Mutations in a minibinder designed against a Rieske domain-containing protein

The target was a Rieske domain-containing protein, with the sequence: MDYFKIAKINDFKDKHIKSFSIFGKKIGIIQHKDKKFSGIEVSCKHQGADLTAGKIEGTIATCHRHQWKYDLDTGKCLTNDSPDLRKYDVQVRGEDIYISFLPQE

The starting binder, of 83 residues, had the sequence: NLLLSREEVKQEMLEFFQQIGDPRNSQEERRRLYREMLRLLRENGHEDLMAIVLRGSRESPDPPFVKDYIRKNYPEAWERIQQ

Here is the predicted structure of the unmutated complex.
């Protein structure tokens, strides 16, 4: 399966989540406390706002526009009837972070 | 050799993905970017990566364009995507 180099580990020295604009939506790369990385859509399903621009408490992101809440670990909306955020497979290869754009589940 | 490697092509694709996502693009500007990206894949022998472009295009404002364009202009790649 094809992976794309999207970032470096050192890009996360000051922030543990970063968003990337891909095909008109935002994909978030998250560095976890155990230093593993995950990828998840961070475009709010309501109006497409970048969830990383709002409040993030633990795994819970709150969209700054209409206060919709998503669990960034599961992709599920906690406050509204919303499609799940799409998850993306992420691999660390050396000092580089790779992502597959094939959806998980 | 003027051919891009698979990794070089993937980096070019990421740049196209970002440009295509600009909400200020007209429909014609987006279509031109898709055509240019697909041509890049064909010219460098990486038509199999067109499957990724097609899948990503389903999230764009004009989803039928890329499907119809690949089917018409790259029929061998289209057939492989269907398998």
């Amino acid at each position: 399966m094809d992976y794309f180099k999207i970032a470096k580990i050192n890009d996360f020295k000051d922030k543990h989540i970063k968003s990337f604009s891909i095909f008109g939506k935002k994909i978030g790369i998250i560095q976890h406390k155990d230093k593993k990385f995950s990828g998840i859509e961070v475009s709010c399903k309501h109006q497409g706002a970048d969830l990383t621009a709002g409040k993030i408490e633990g795994t819970i992101a709150t969209c700054h526009r209409h206060q919709w809440k998503y669990d960034l670990d599961t992709g599920k909306c906690l406050t509204n009837d919303s499609p799940d955020l799409r998850k993306y497979d992420v691999q660390v290869r050396g000092e580089d972070i790779y992502i597959s754009f094939l959806p998980q589940e | 050799n003027l051919l891009l490697s698979r990794e070089e092509v993937k980096q070019e694709m990421l740049e196209f993905f970002q440009q295509i996502g600009d909400p200020r693009n007209s429909q014609e500007e987006r279509r031109r970017l898709y055509r240019e990206m697909l041509r890049l894949l064909r010219e460098n022998g990486h038509e199999d990566l067109m499957a990724i472009v097609l899948r990503g295009s389903r999230e764009s404002p004009d989803p039928p364009f890329v499907k119809d364009y690949i089917r018409k202009n790259y029929p061998e790649a289209w057939e492989r995507i269907q398998q």

All structures and binding effects described here came from computation, and none was measured.

The first mutant combined K10L, S57R and V66L. Binder K10, in helix 1, had lain against target D2 and F4, forming a salt bridge with D2 and a hydrogen bond to the Y3 backbone. Binder S57, in helix 3, had grazed target F23, and V66, in helix 4, had made no steady contact. With these mutations, the predicted association with the target deteriorated sharply, and the starting design remained the running best. No reliable pose emerged. Leucine cannot make lysine's polar interactions, a plausible cause, although the mutations were not separated.

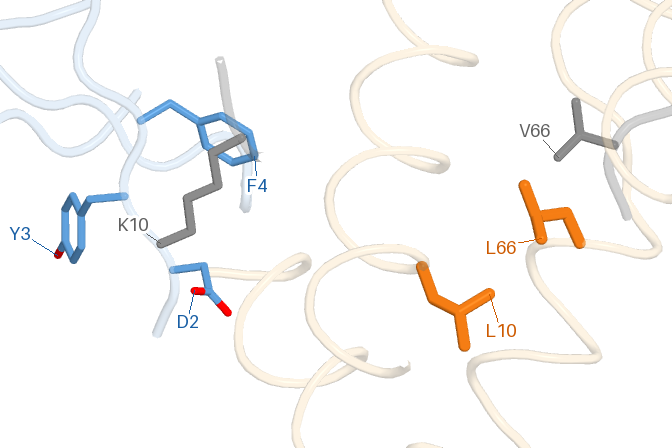
K10L and V66L near target D2, Y3 and F4, with the mutant laid onto the earlier pose, old side chains in gray, new ones in orange and target residues in blue. The close-ups each come from a single predicted structure, whose polar contacts are dashed; the text follows the consensus of the predictions, so the two can differ.

F17H changed a helix 1 residue that had nestled among target F4, I22, F23 and F101 and shared a backbone hydrogen bond with F23. Carrying F17H, the binder was predicted to bind worse than the running best, and the mutation was dropped. The mutant could not be placed with confidence. The smaller, more polar imidazole was probably a poor substitute for a phenyl ring against this hydrophobic patch.

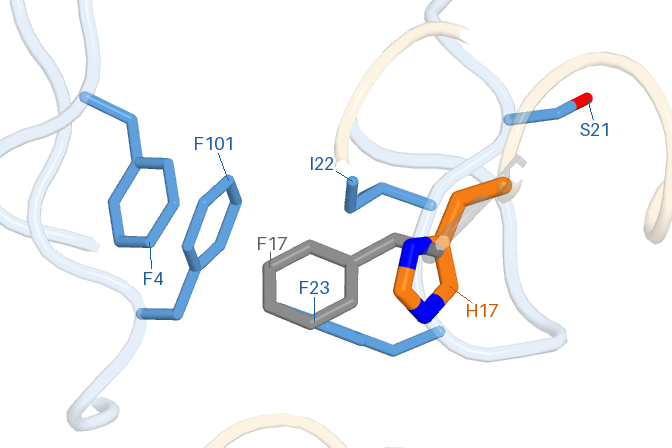
F17H with target F4, S21, I22, F23 and F101.

F17Y added a hydroxyl to the same ring, in the same patch. Predicted affinity for the target was maintained, and the running best kept F17. Y17 lay against target I22 and F23 but no longer F4 or F101, and binder Y34 and L49 lost their respective contacts with target F23 and D2. The retained six-membered ring may have preserved enough of the packing.

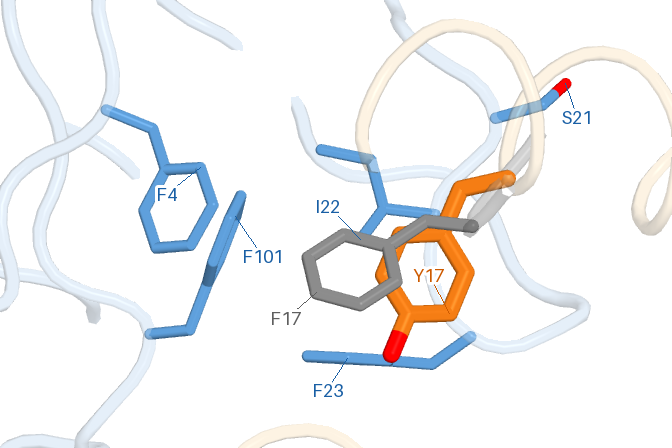
F17Y with target F4, S21, I22, F23 and F101.

L49I altered a helix 3 residue that had rested against target D2. With L49I, the modelled association seemed to deteriorate, so leucine stayed. No dependable pose was available to explain the loss. Isoleucine branches closer to the backbone and may have fitted this part of the helix less well.

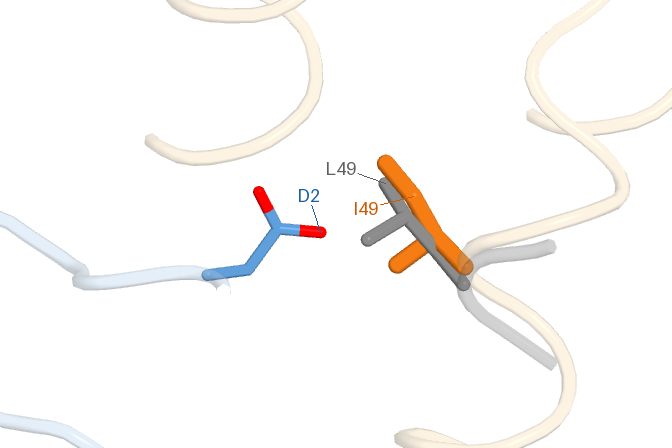
L49I with target D2.

Q11D, L14Q and G56W were made together. In helix 1, Q11 had hydrogen-bonded to the backbone of target K5, and L14 had covered target F4 and F101. In helix 3, G56 had only brushed target F23. Carrying all three, the binder was expected to bind far worse than the running best, and none was kept. Its pose was uncertain. A polar glutamine facing two aromatic rings, or a bulky tryptophan in place of glycine, could each have contributed.

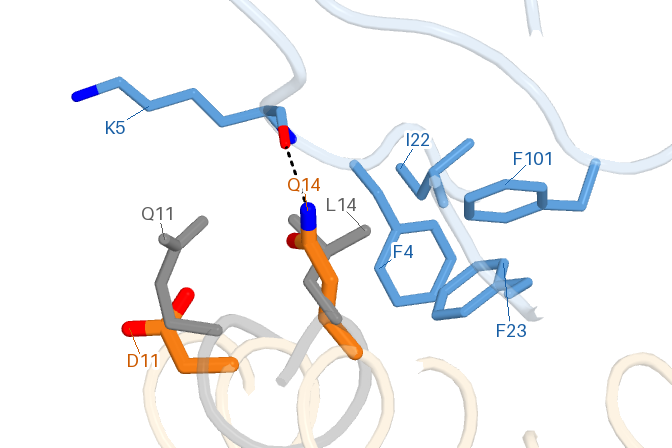
L14Q and Q11D with target F4, K5, I22, F23 and F101.

The next mutant carried K10I, Q18T and S57M. Binder K10 had engaged target D2, Y3 and F4, whereas Q18 in helix 1 and S57 in helix 3 had made glancing contact with target S21 and F23, respectively. Computed affinity worsened greatly, and the set was discarded. No trustworthy pose was found. Loss of the lysine's salt bridge and hydrogen bond was again a likely cause, though not an isolated one.

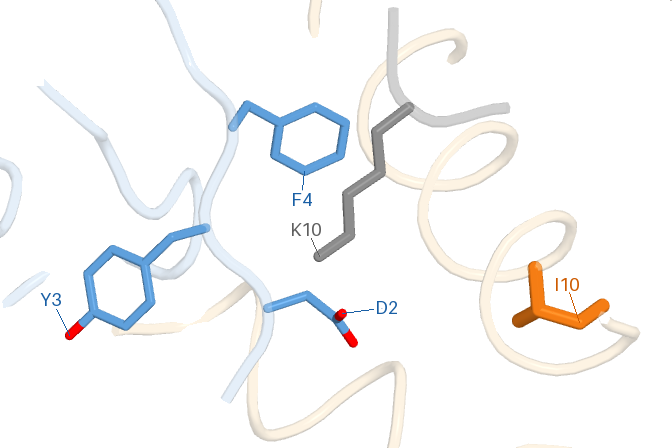
K10I near target D2, Y3 and F4, with the mutant laid onto the earlier pose.

R55E reversed the charge of a helix 3 residue that had leaned on target L102 and P103. With R55E, the predicted association improved, and this mutant became the running best. E55 kept both contacts and added a salt bridge with target R86. The gain probably came from offering that arginine a negative neighbour instead of a positive one.

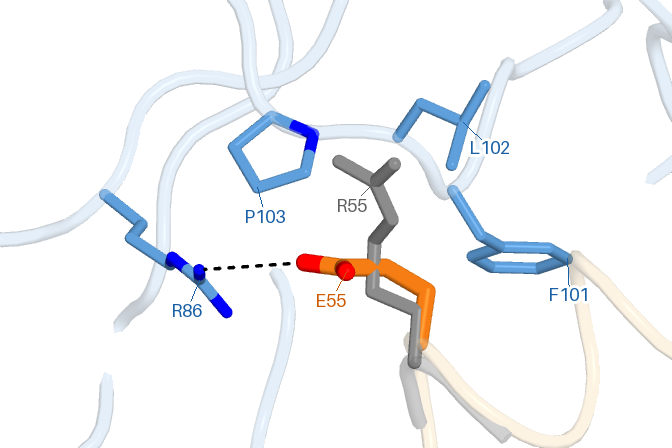
R55E with target R86, F101, L102 and P103.

On the R55E background, G56N introduced a side chain where glycine had skimmed target F23. Carrying G56N, the binder was predicted to bind far worse than the running best, so glycine was retained. N56 pressed against target F23, but binder L14 lost target F101, and binder F17 lost both target F4 and its backbone hydrogen bond with F23. Accommodating the polar amide apparently unsettled helix 1.

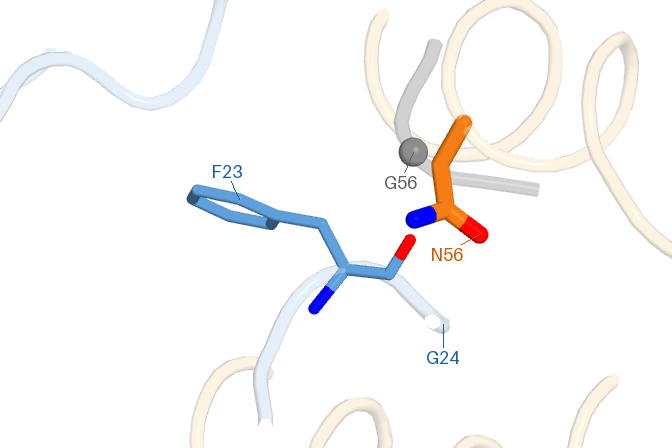
G56N with target F23 and G24.

F17N put a short amide in place of the ring that had contacted target F4, I22, F23 and F101. Modelled affinity fell steeply, and the running best was unchanged. N17 touched target I22 and F23 and hydrogen-bonded to the F23 backbone, but the pose shifted. Binder L14 and I52 gained contact with target F23, and binder E59 with target G24, while binder L14, Y34 and E55 lost target F101, F23 and L102, respectively. In this background, the ring seemed to be needed to hold the binder in position.

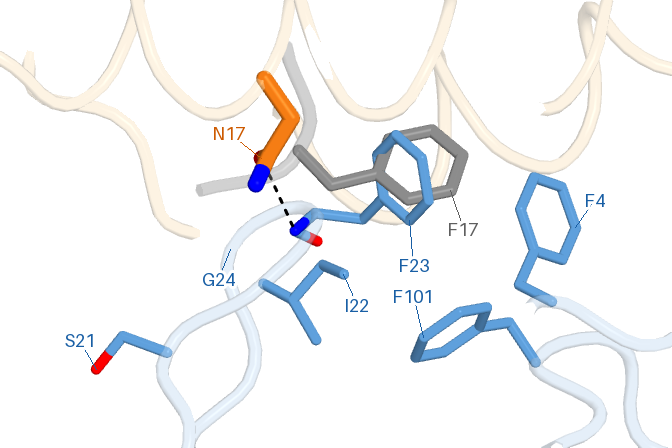
F17N with target F4, S21, I22, F23, G24 and F101.

G21P, Y34Q and E59D spanned three helices. G21 in helix 1 had lightly touched target F23 and G24, Y34 in helix 2 had lain against target F23, and E59 in helix 3 had paired with target R86. With these mutations, the computed association seemed to hold, and they were not carried forward. P21 grazed target G24 and Q34 made no steady contact, while D59 kept the R86 salt bridge and formed another with target K25, against which it also packed. Gains and losses may have cancelled.

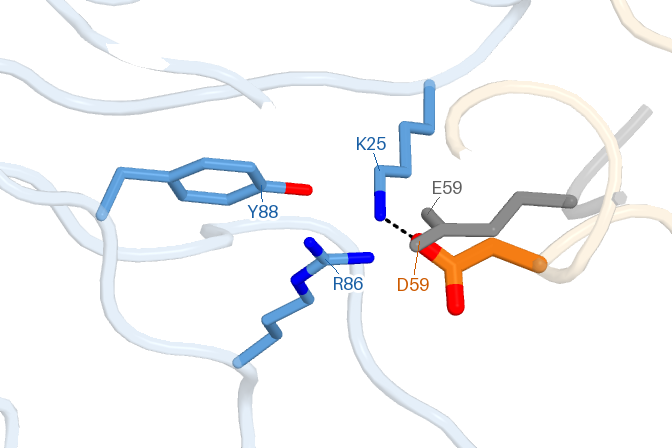
E59D with target K25, R86 and Y88.

V53I enlarged a helix 3 residue that had scarcely reached target F23. Carrying V53I, the binder was expected to bind like the running best, which kept valine. I53 was still only in marginal contact with F23, so the extra carbon apparently added little here.

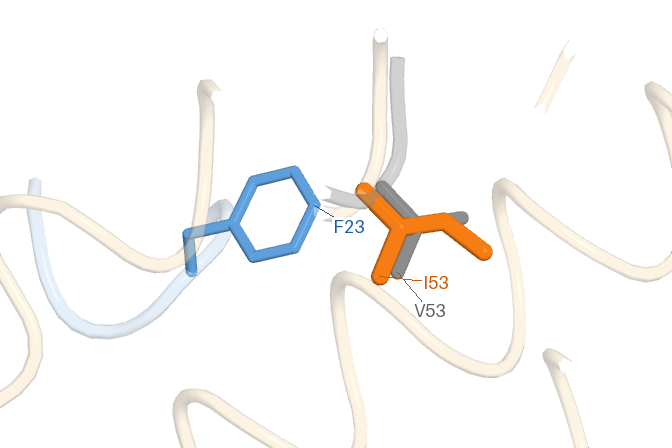
V53I with target F23.

E43D shortened a helix 2 residue that had no steady target contact. Predicted affinity was maintained, and the mutation was not adopted. D43 also stayed out of the interface and kept the same charge, which probably explained the neutral result.

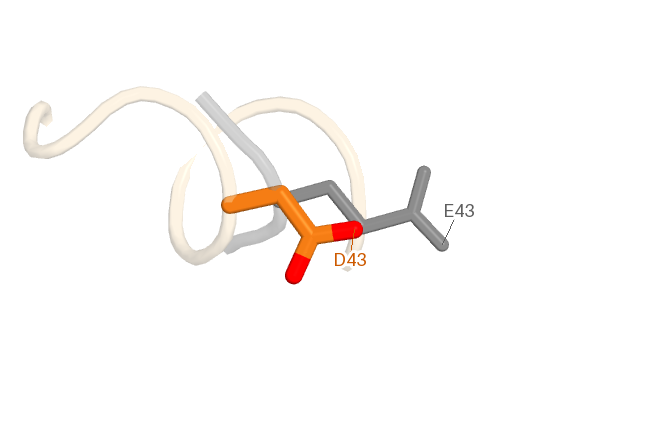
E43D, with no target residue close enough to be drawn.

K10M replaced only the lysine that had engaged target D2, Y3 and F4. With K10M, the modelled association deteriorated severely, and lysine stayed. M10 lay against target F4 and F23, without the salt bridge or hydrogen bond. The pose shifted, bringing binder M13 and L14 onto target F23 and binder F17 onto target G24, while M13 and F17 left target F4 and L14 left target F101. Because methionine is similar in length but uncharged, the lysine's amino group probably anchored helix 1, consistent with both earlier mutants that lacked it.

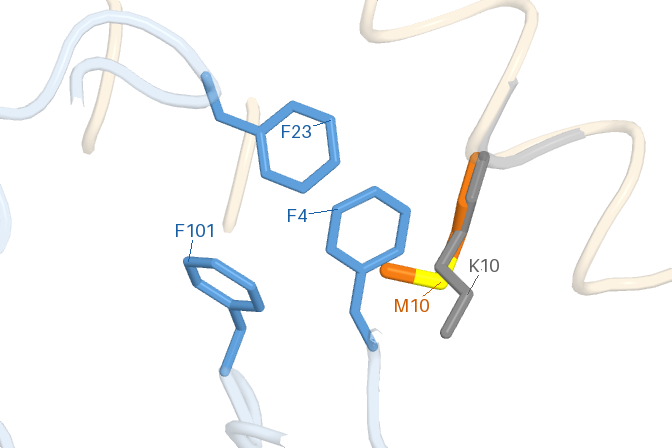
K10M near target F4, F23 and F101, with the old binder laid onto the new pose.

F17P replaced the helix 1 residue that had contacted both the target's hydrophobic patch and its F23 backbone. Carrying F17P, the binder was predicted to bind far worse than the running best, and the mutation was rejected. No pose could be assigned reliably. Besides removing the aromatic ring, proline lacks a backbone amide hydrogen and may have distorted the helix.

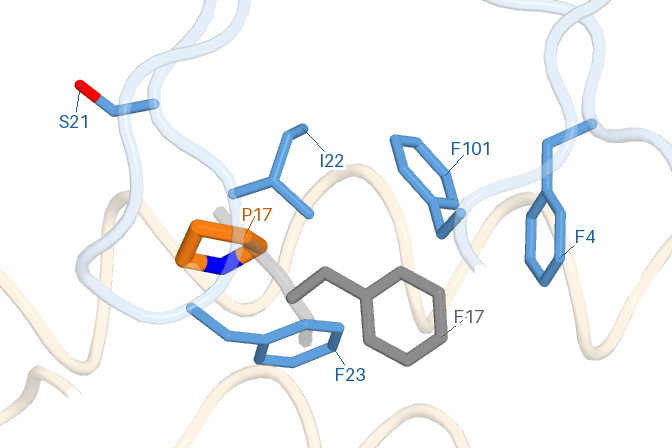
F17P with target F4, S21, I22, F23 and F101.

F16Y and G56V were combined with the reversion E55R. Binder F16, in helix 1, had made no steady contact, E55 had paired with target R86 and rested on L102 and P103, and binder G56 had brushed target F23. Computed affinity was maintained, and the running best stood. R55 kept the packing but placed a positive charge near target R86. V56 settled against target F23, and binder Y34 lost its contact there. The nonpolar valine may have offset the lost salt bridge, and its tolerance suggested that position 56 did not strictly require glycine.

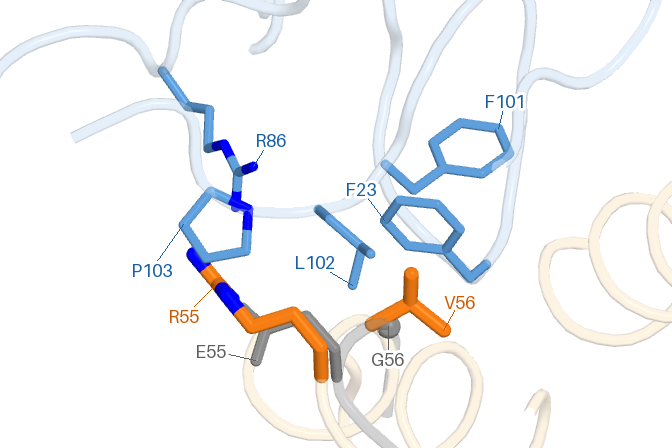
E55R and G56V with target F23, R86, F101, L102 and P103.

F17N was then combined with R24G and M37L. Binder F17 had contacted target F4, I22, F23 and F101, whereas binder R24, in a loop, and M37, in helix 2, had no steady contacts. With these mutations, the predicted association improved, and all three joined R55E in the running best. N17 hydrogen-bonded to the backbones of target S21 and F23 and lay against I22 and F23. Binder L37, M13 and I52 now gathered around target F23, and binder Y34 hydrogen-bonded to its backbone. Since F17N alone had been strongly unfavourable, the gain depended on one or both of its partners. Closer packing around F23 may have let the amide's hydrogen bonds compensate for the missing ring.

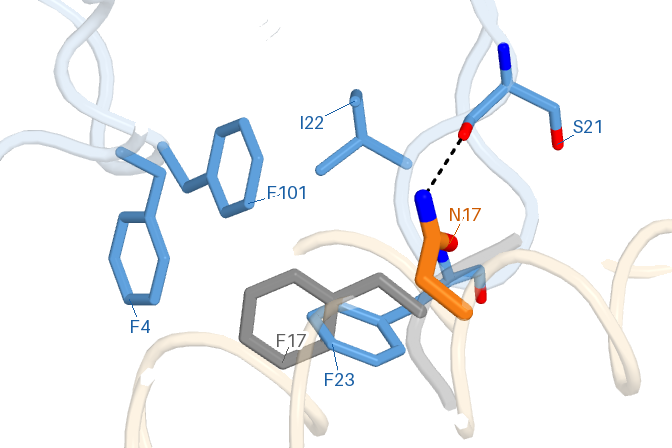
F17N with target F4, S21, I22, F23 and F101.

V53I was made on this background, where V53 had still only grazed target F23. Carrying V53I, the binder was predicted to bind better than the running best and replaced it. I53 packed against target F23, and binder E55 gained a hydrogen bond to target Y88. The same mutation had been neutral earlier, so the rearranged contacts around F23 had probably brought the ring within reach.

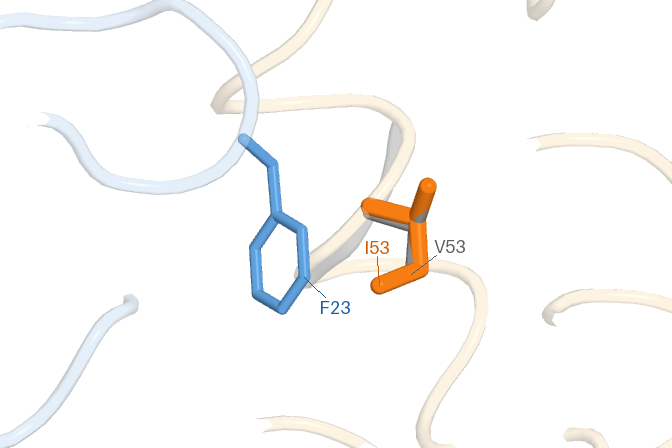
V53I beside target F23.

The overall best design carried F17N, R24G, M37L, V53I and R55E, had a confidently modelled interface, and was predicted to bind far better than the starting binder. Its sequence was: NLLLSREEVKQEMLEFNQQIGDPGNSQEERRRLYRELLRLLRENGHEDLMAIILEGSRESPDPPFVKDYIRKNYPEAWERIQQ

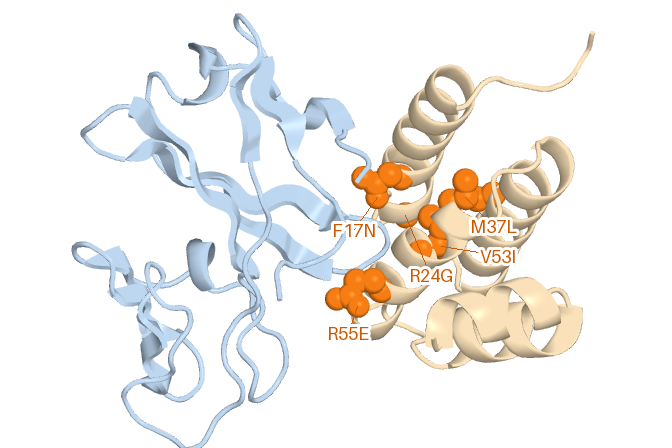
The whole final complex, with the target in pale blue, the binder in pale orange and the side chains that differ from the start as orange spheres.

Taken together, the predictions favoured a binder that enclosed target F23 with nonpolar side chains, here M13, L37, I52 and I53, while binder L14 and I52 covered target F4 and F101. They favoured lysine at position 10, to engage target D2 and the Y3 backbone, and acidic residues at 55 and 59, facing the target's basic side chains. In the final model, both acids paired with target K25 rather than R86, and binder E59 also with target K45. Position 17 accepted phenylalanine or tyrosine in the starting design, whereas asparagine, bonded to the target backbone, was favoured only alongside R24G and M37L. Isoleucine at 53 likewise helped only once those three mutations were present. Position 56 suited glycine and tolerated valine in one combination. The predictions argued against nonpolar replacements for K10, against histidine, proline or an unaccompanied asparagine at 17, and against isoleucine at 49 and asparagine at 56.